Designing a nanobody against a PI3K/PI4K catalytic domain-containing protein

The target, from Piliocolobus tephrosceles, possibly one domain of the protein: MYKSGDDLRQDHLVIQILYIIDNIWKRYGLDLKLTLYRVLALSTNDGLIEFVDHAESISSIKKNYKGEIKGYFINNSTAYSKETALGFDIKILENFISSCAGYSVITYILGIGDRHLDNLMVTRDGCFFHIDFGYILGEDPNNV

The starting nanobody (VHH): EVQLVESGGGLVQAGGSLRLSCVASGITDDLIHMAWYRQPPGNERDWVATILLDLTLYADSVKGRFTVSRDNAKNTLYLQMNSLEPEDTATYYCWDTLRNIWGQGTLVTVSS

Predicted structure:
């Protein structure tokens, strides 16, 4: 995906840090289901971002599923999984728990705050992740 | 300025119950992704519970005894703690993960 009007160098830096953290976690046998999409800054105001298929923002989930993330998971589940007590595959819940934990550590370590709901994504497989880091490292309105 | 203030801590006997509150002030959006952590005396801060939209998640040590909930009309996060045990003694903190802000904590002491 081509993006114009943004400086993607901060996004690239954050994603590289996430690659390092994920590699460290995997060395210790821990996979927290981070979504490590690729970012390429072509200039100071444009670049390429990998499109993550089958993901919706929290903003979209609030609007389209009445704020019910379970409804999102059920709607995107197989017929077999819909017959469970959860209404979706337990693996989706495991991915969600793991990725929420991973990104909680990442936001704490990197001092990331004041995220817009359009910048929080969930794949149909339950992986939670953040996007659009370009404004966070340079300007955090809650950074006191 | 966004602030989180916990309350409801205190001294309780084992088997008892407490309800903690975390009131958020100065926010413009709903409480979307919130968590409770606790720090036992002389130990590191441990995760207790998380709420994201309609999903709630619990540490194994508290599952079935603790319930996290929120009231967005009052900008308040709750932790209902039942069947308390001495090992639940800790300072309890709420965390707004999206704004990356913590409360000051409320002390819970469970006596045997």
């Amino acid at each position: 995906m081509y993006k114009s009007g943004d400086d993607l160098r901060q996004d690239h830096l954050v994603i590289q840090i996430l690659y390092i953290i994920d590699n460290i976690w995997k060395r210790y046998g821990l996979d927290l289901k981070l979504t490590l999409y690729r970012v390429l800054a072509l200039s100071t105001n444009d670049g390429l971002i990998e499109f993550v298929d089958h993901a919706e923002s929290i903003s979209s989930i609030k609007k389209n599923y009445k704020g019910e993330i379970k409804g999102y998971f059920i709607n995107n589940s197989t017929a077999y999984s819909k017959e469970t007590a959860l209404g979706f595959d337990i693996k989706i819940l495991e991915n969600f728990i793991s990725s929420c934990a991973g990104y909680s550590v990442i936001t704490y370590i990197l001092g990331i705050g004041d995220r817009h709901l359009d910048n929080l994504m969930v794949t149909r497989d339950g992986c939670f992740f953040h996007i659009d880091f370009g404004y966070i490292l340079g300007e955090d309105p809650n950074n006191v | 300025e966004v602030q989180l203030v916990e309350s409801g801590g205190g001294l309780v006997q084992a088997g008892g119950s407490l309800r903690l509150s975390c009131v958020a002030s100065g926010i413009t959006d709903d409480l979307i992704h919130m968590a409770w952590y606790r720090q036992p005396p002389g130990n590191e801060r441990d995760w207790v519970a998380t709420i994201l939209l309609d999903l709630t998640l619990y540490a194994d040590s508290v599952k079935g005894r603790f319930t996290v909930s929120r009231d967005n009309a009052k900008n308040t996060l709750y932790l209902q703690m039942n069947s308390l045990e001495p090992e639940d003694t800790a300072t309890y903190y709420c965390w707004d993960t999206l704004r990356n802000i913590w409360g000051q904590g409320t002390l819970v002491t469970v006596s045997s």

The binder's CDR2 lies against a largely hydrophobic target surface that includes Ile58, Ile69, Phe96 and Phe128. CDR1 reaches the target's Lys62, Leu117 and Phe128, while CDR3 hydrogen-bonds to a target loop containing Ile112, Asp114 and Arg115. Numbering is sequential along each chain, with no antibody scheme. Every structure and outcome here comes from computation, not experiment.

1. The starting design is the current lead. The first variant has alanine in place of Leu53, which touches target Ile58, and serine in place of Asp54, which meets target Glu68 and Lys70 and hydrogen-bonds to the Ile69 backbone. Predicted affinity falls sharply. No reliable binding pose emerges, and either substitution could be responsible.

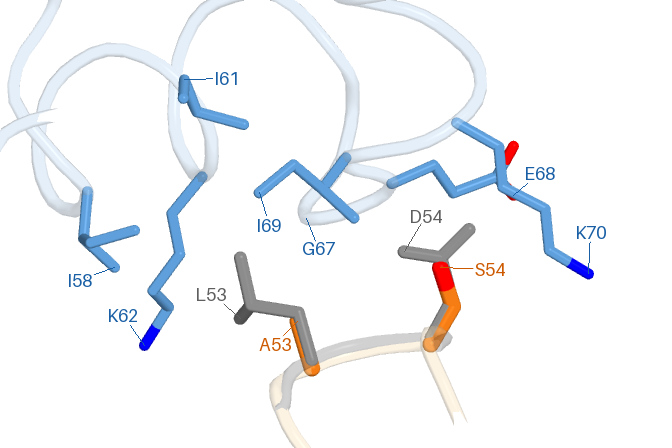
Ala53 and Ser54 (orange, old side chains gray) are overlaid on the earlier pose near target Ile58, Glu68 and Ile69 (blue). In every panel, a dashed line is a polar contact in that particular model; some don't hold up in repeat predictions, and the text doesn't count them.

2. Proline goes in place of Leu53, the neighbor of target Ile58. This is predicted to be severely damaging. The binder cannot be placed with confidence, perhaps because proline restricts the CDR2 backbone and removes leucine's reach.

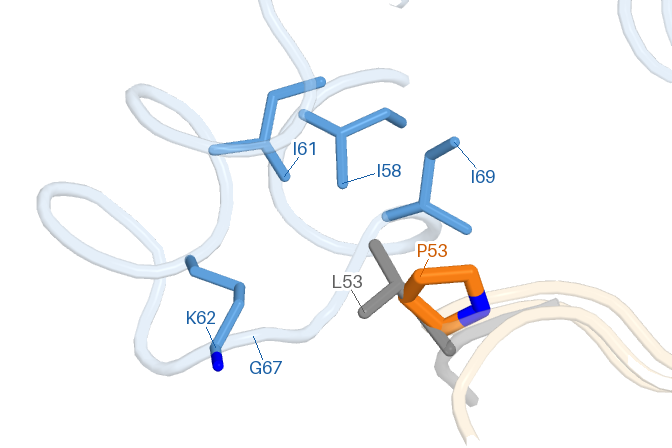
Pro53 is overlaid on the earlier pose near target Ile58, Lys62 and Ile69.

3. This design has tyrosine in place of Leu55, which rests against target Ile69, Lys70 and Phe96, and glutamine in place of Leu98, which touches target Leu120 and pairs its backbone with Asp114 and Arg115. Predicted affinity falls steeply, leaving no dependable pose. Added polarity at either hydrophobic contact may be the cause.

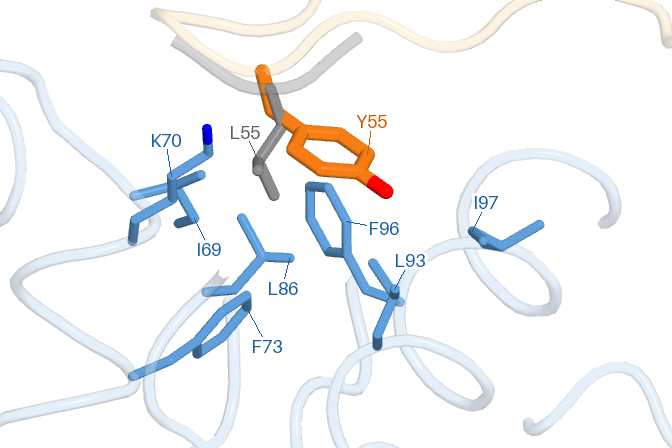
Tyr55 is shown with target Ile69, Lys70, Phe73 and Phe96.

4. At those same contacts come serine in place of Leu55 and aspartate in place of Leu98. The pair is predicted to be highly damaging, so the start remains the current lead. No convincing complex forms, plausibly because short polar groups cannot replace leucine's packing.

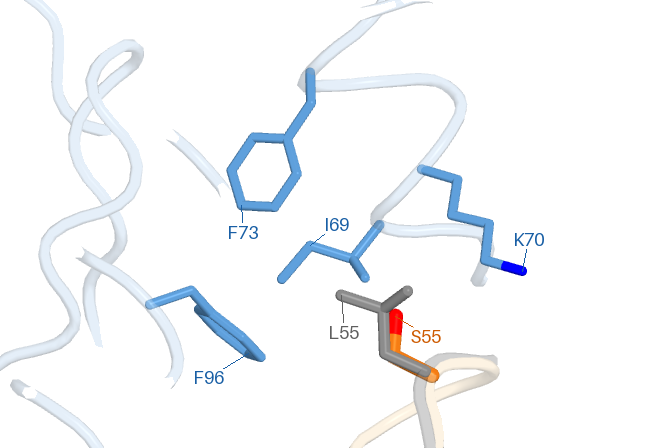
Ser55 is overlaid on the earlier pose near target Ile69, Lys70 and Phe96.

5. In CDR1, phenylalanine goes in place of His33, which contacts target Phe128. Predicted affinity rises, and this becomes the current lead. The new ring keeps that contact and adds target Phe96 and Cys100, suggesting that this patch prefers a nonpolar partner. Elsewhere, binder Thr28 gains a hydrogen bond to target Asp114, while binder Trp95 loses target Ser104 and Tyr108.

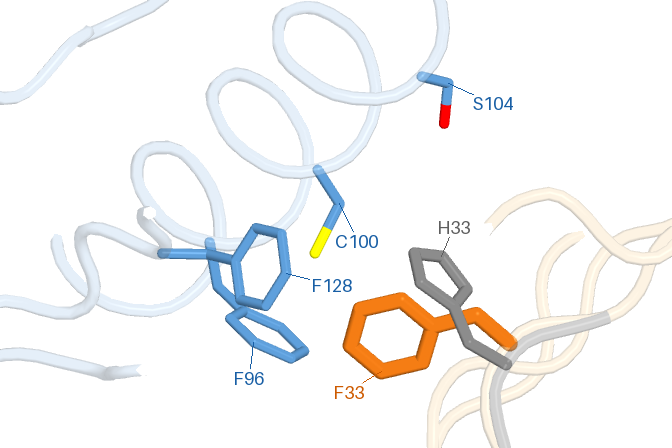
Phe33 is shown with target Phe96, Cys100 and Phe128.

6. Next is tyrosine in place of Asp54, which touches target Glu68 and hydrogen-bonds to the Ile69 backbone. Predicted affinity falls far below the current lead's. The pose is uncertain, but a bulky ring probably cannot reproduce the carboxylate's backbone bond.

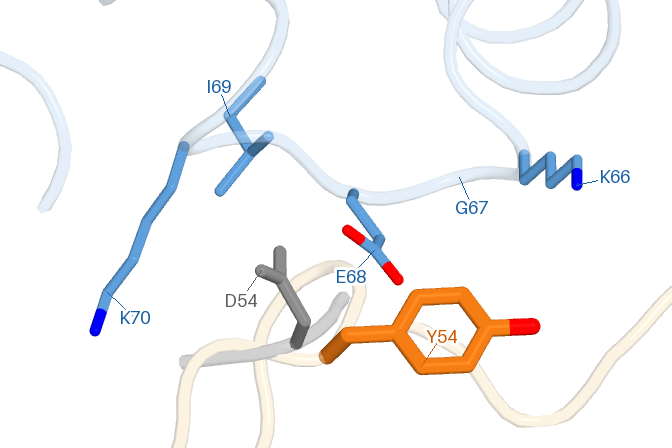
Tyr54 is shown with target Glu68, Ile69 and Lys70.

7. This design puts aspartate in place of Ile32, which only grazes target Ile58, Leu117 and Leu120, and glutamine in place of Asn100, which leans on target Tyr108. It is predicted to be advantageous, and both substitutions carry forward. Asp32 forms a salt bridge with target Lys62, while Gln100 hydrogen-bonds to the target backbone at Thr107 and Ile112 and touches Gly113. Binder Trp95 also regains target Tyr108. Charge pairing, glutamine's longer reach or both may account for the gain.

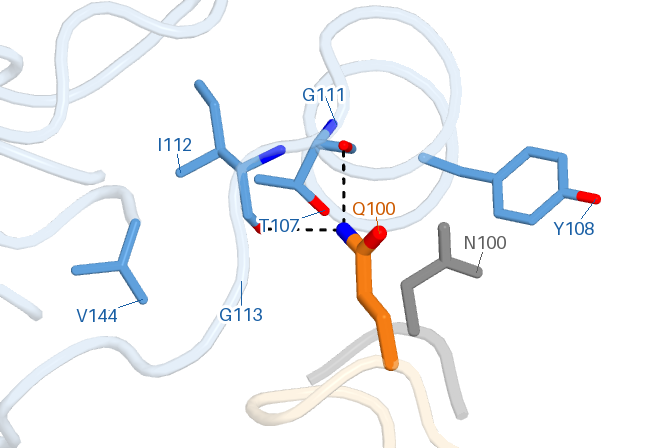
Gln100 is shown with target Thr107, Tyr108, Ile112 and Gly113.

8. Phenylalanine goes in place of Leu55, now against target Ile69, Lys70, Leu93 and Phe96. It is predicted to be tolerated, with affinity about level, and the current lead stays. The ring keeps those neighbors and adds target Phe73 and Phe88, so extra contacts need not make a better design.

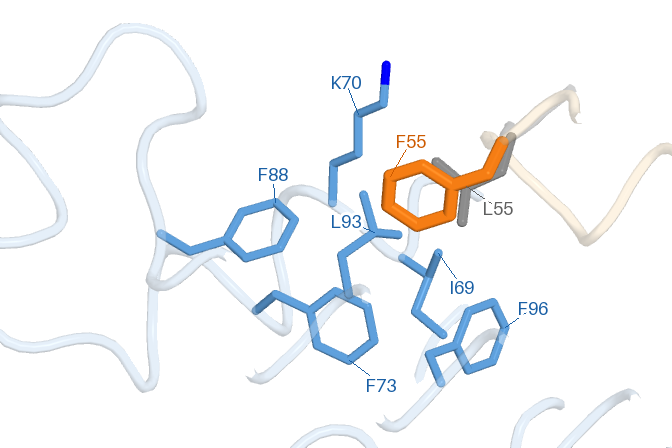
Phe55 is shown with target Ile69, Phe73, Phe88 and Phe96.

9. CDR3 takes phenylalanine in place of Leu98, which touches target Leu120 and pairs its backbone with Asp114. Predicted affinity falls, and leucine stays. The backbone bond survives but the Leu120 contact disappears, suggesting that a flat ring fits less well than a branched chain.

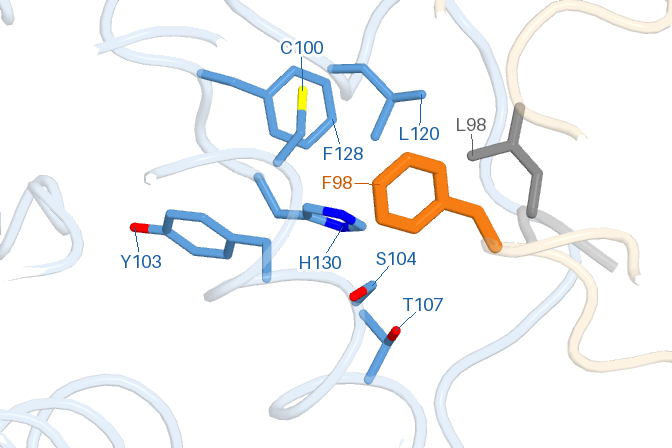
Phe98 is shown with target Tyr103, Leu120 and Phe128.

10. Glutamate goes in place of both Leu52, which contacts target Phe96 and Cys100, and Asp54, which meets target Glu68 and the Ile69 backbone. Predicted affinity rises, making this the current lead. Glu52 keeps only Cys100. Glu54 hydrogen-bonds to the target backbone at both Ile69 and Lys70, despite the like charge of nearby Glu68, while binder Gln100 loses its bonds to the target backbone. The longer reach at 54 may explain the gain, but neither substitution is tested alone.

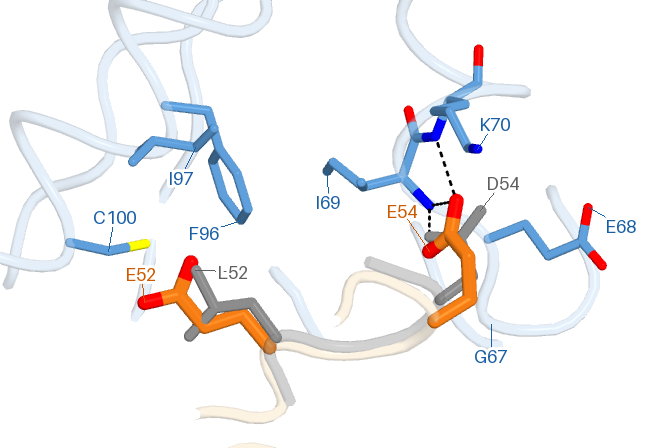
Glu52 and Glu54 are shown with target Glu68, Ile69, Lys70 and Cys100.

11. This design has histidine in place of Phe33, now touching target Ile58 and Phe128, and aspartate in place of Glu54, bonded to target Ile69 and Lys70. It is predicted to be severely damaging and yields no trustworthy pose. Both residues were present at the start, so their effect probably depends on the surrounding sequence.

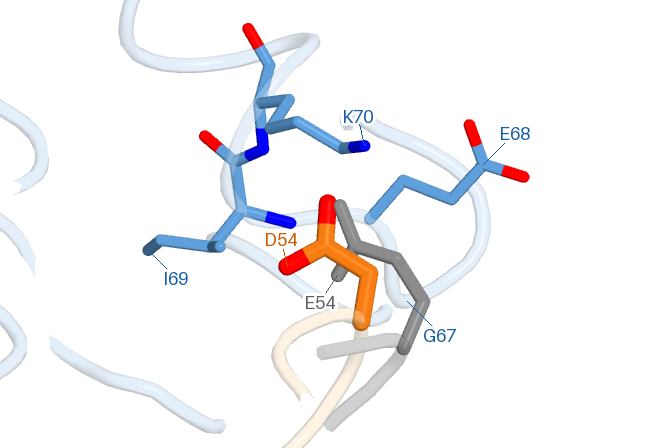
Asp54 is overlaid on the earlier pose near target Glu68, Ile69 and Lys70.

12. With phenylalanine in place of Glu52, which touches target Cys100, predicted affinity falls, and the current lead stands. The ring likewise contacts only Cys100, while binder Leu55 loses target Leu93. These contacts do not clearly explain the decline.

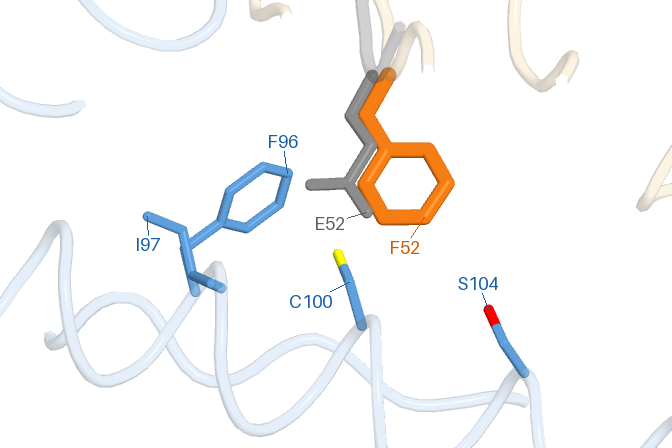
Phe52 is shown with target Phe96, Ile97 and Cys100.

13. Tyrosine goes in place of Phe33, beside target Ile58 and Phe128. Predicted affinity falls sharply, and the binder has no clear placement. The only addition is a hydroxyl, which may be crowded or buried without a partner.

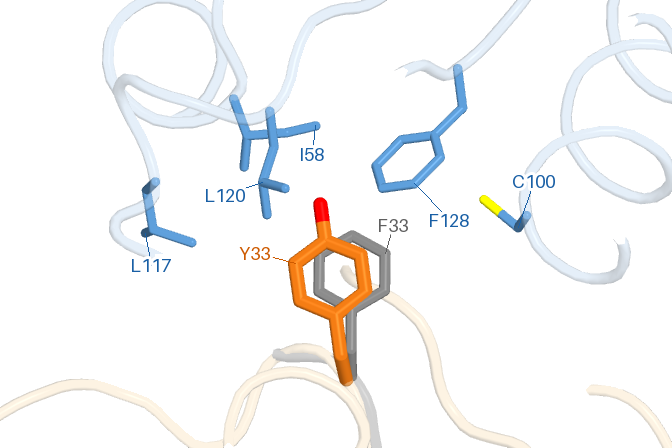
Tyr33 is overlaid on the earlier pose near target Ile58, Leu120 and Phe128.

14. This design combines methionine in place of Phe33, at that same patch, with phenylalanine in place of Trp95, which rests on target Tyr108. It is predicted to be highly damaging and is dropped. No reliable complex results; lost aromatic surface at either position could be why.

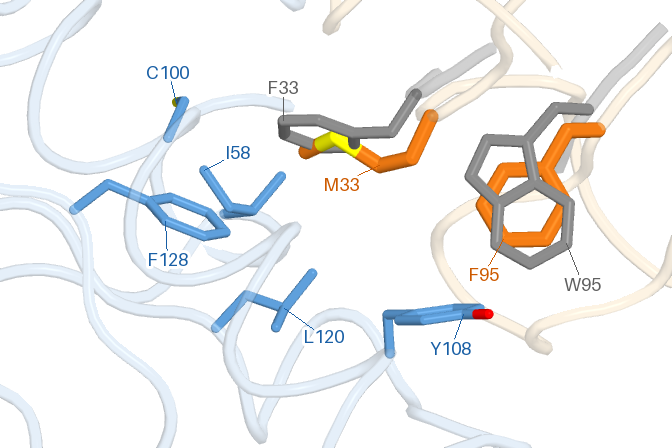
Met33 and Phe95 are shown with target Ile58, Tyr108 and Phe128.

15. CDR2 takes leucine in place of Glu52, next to target Cys100, and tryptophan in place of Leu57, next to target Ile97. The pair is predicted to be advantageous and gives a new current lead. Leu52 meets target Ile58, Ile69 and Phe96, while Trp57 spans target Phe96, Ile97 and Cys100. Together they probably cover the hydrophobic surface more fully, though their contributions cannot be separated.

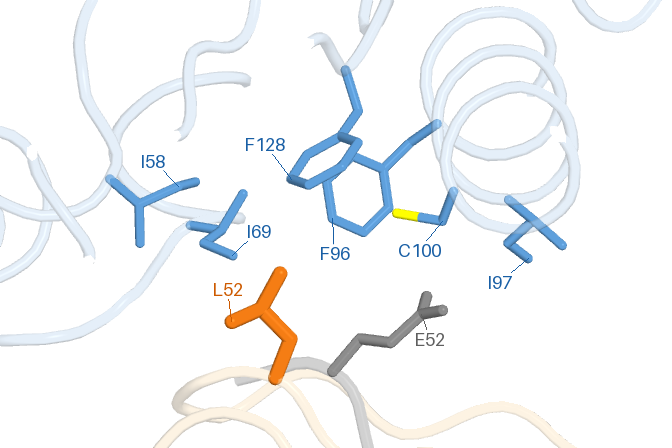
Leu52 is shown with target Ile58, Ile69 and Phe96.

Design 15 is the best overall, with predicted binding far better than the start's. It differs from the start by Asp32, Phe33, Glu54, Trp57 and Gln100: EVQLVESGGGLVQAGGSLRLSCVASGITDDLDFMAWYRQPPGNERDWVATILLELTWYADSVKGRFTVSRDNAKNTLYLQMNSLEPEDTATYYCWDTLRQIWGQGTLVTVSS

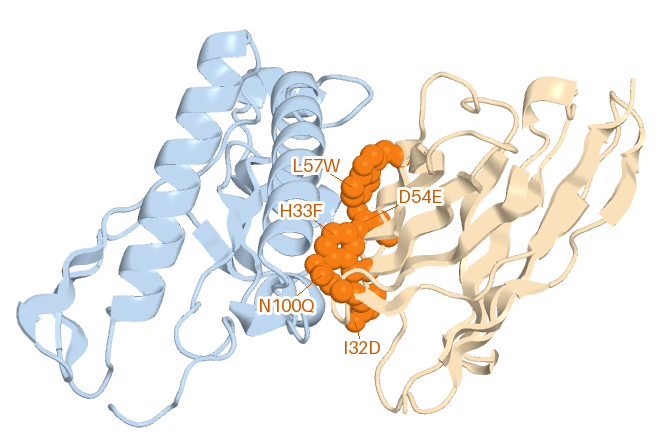
The final complex shows the target in pale blue, the binder in pale orange and the changed side chains as orange spheres.

The predictions favor a hydrophobic center: Phe33 against target Leu120 and Phe128, with leucines at 52, 53 and 55 and tryptophan at 57 covering target Ile58, Ile69, Phe96 and Ile97. Position 55 also accepts phenylalanine. Around this center, they favor acidic residues at 30 and 32 for target Lys62, and glutamate at 54 for the target backbone at Ile69 and Lys70. In CDR3, they favor Trp95 on target Tyr108, Leu98 pairing its backbone with target Asp114 and Arg115, and Gln100 reaching target Thr107 and Ile112. Several of these preferences rest only on paired substitutions or modelled contacts.

In the binder, the predictions disfavor tyrosine at 33 or 54, proline at 53, phenylalanine at 52 or 98, and polar replacements at 55 and 98 together.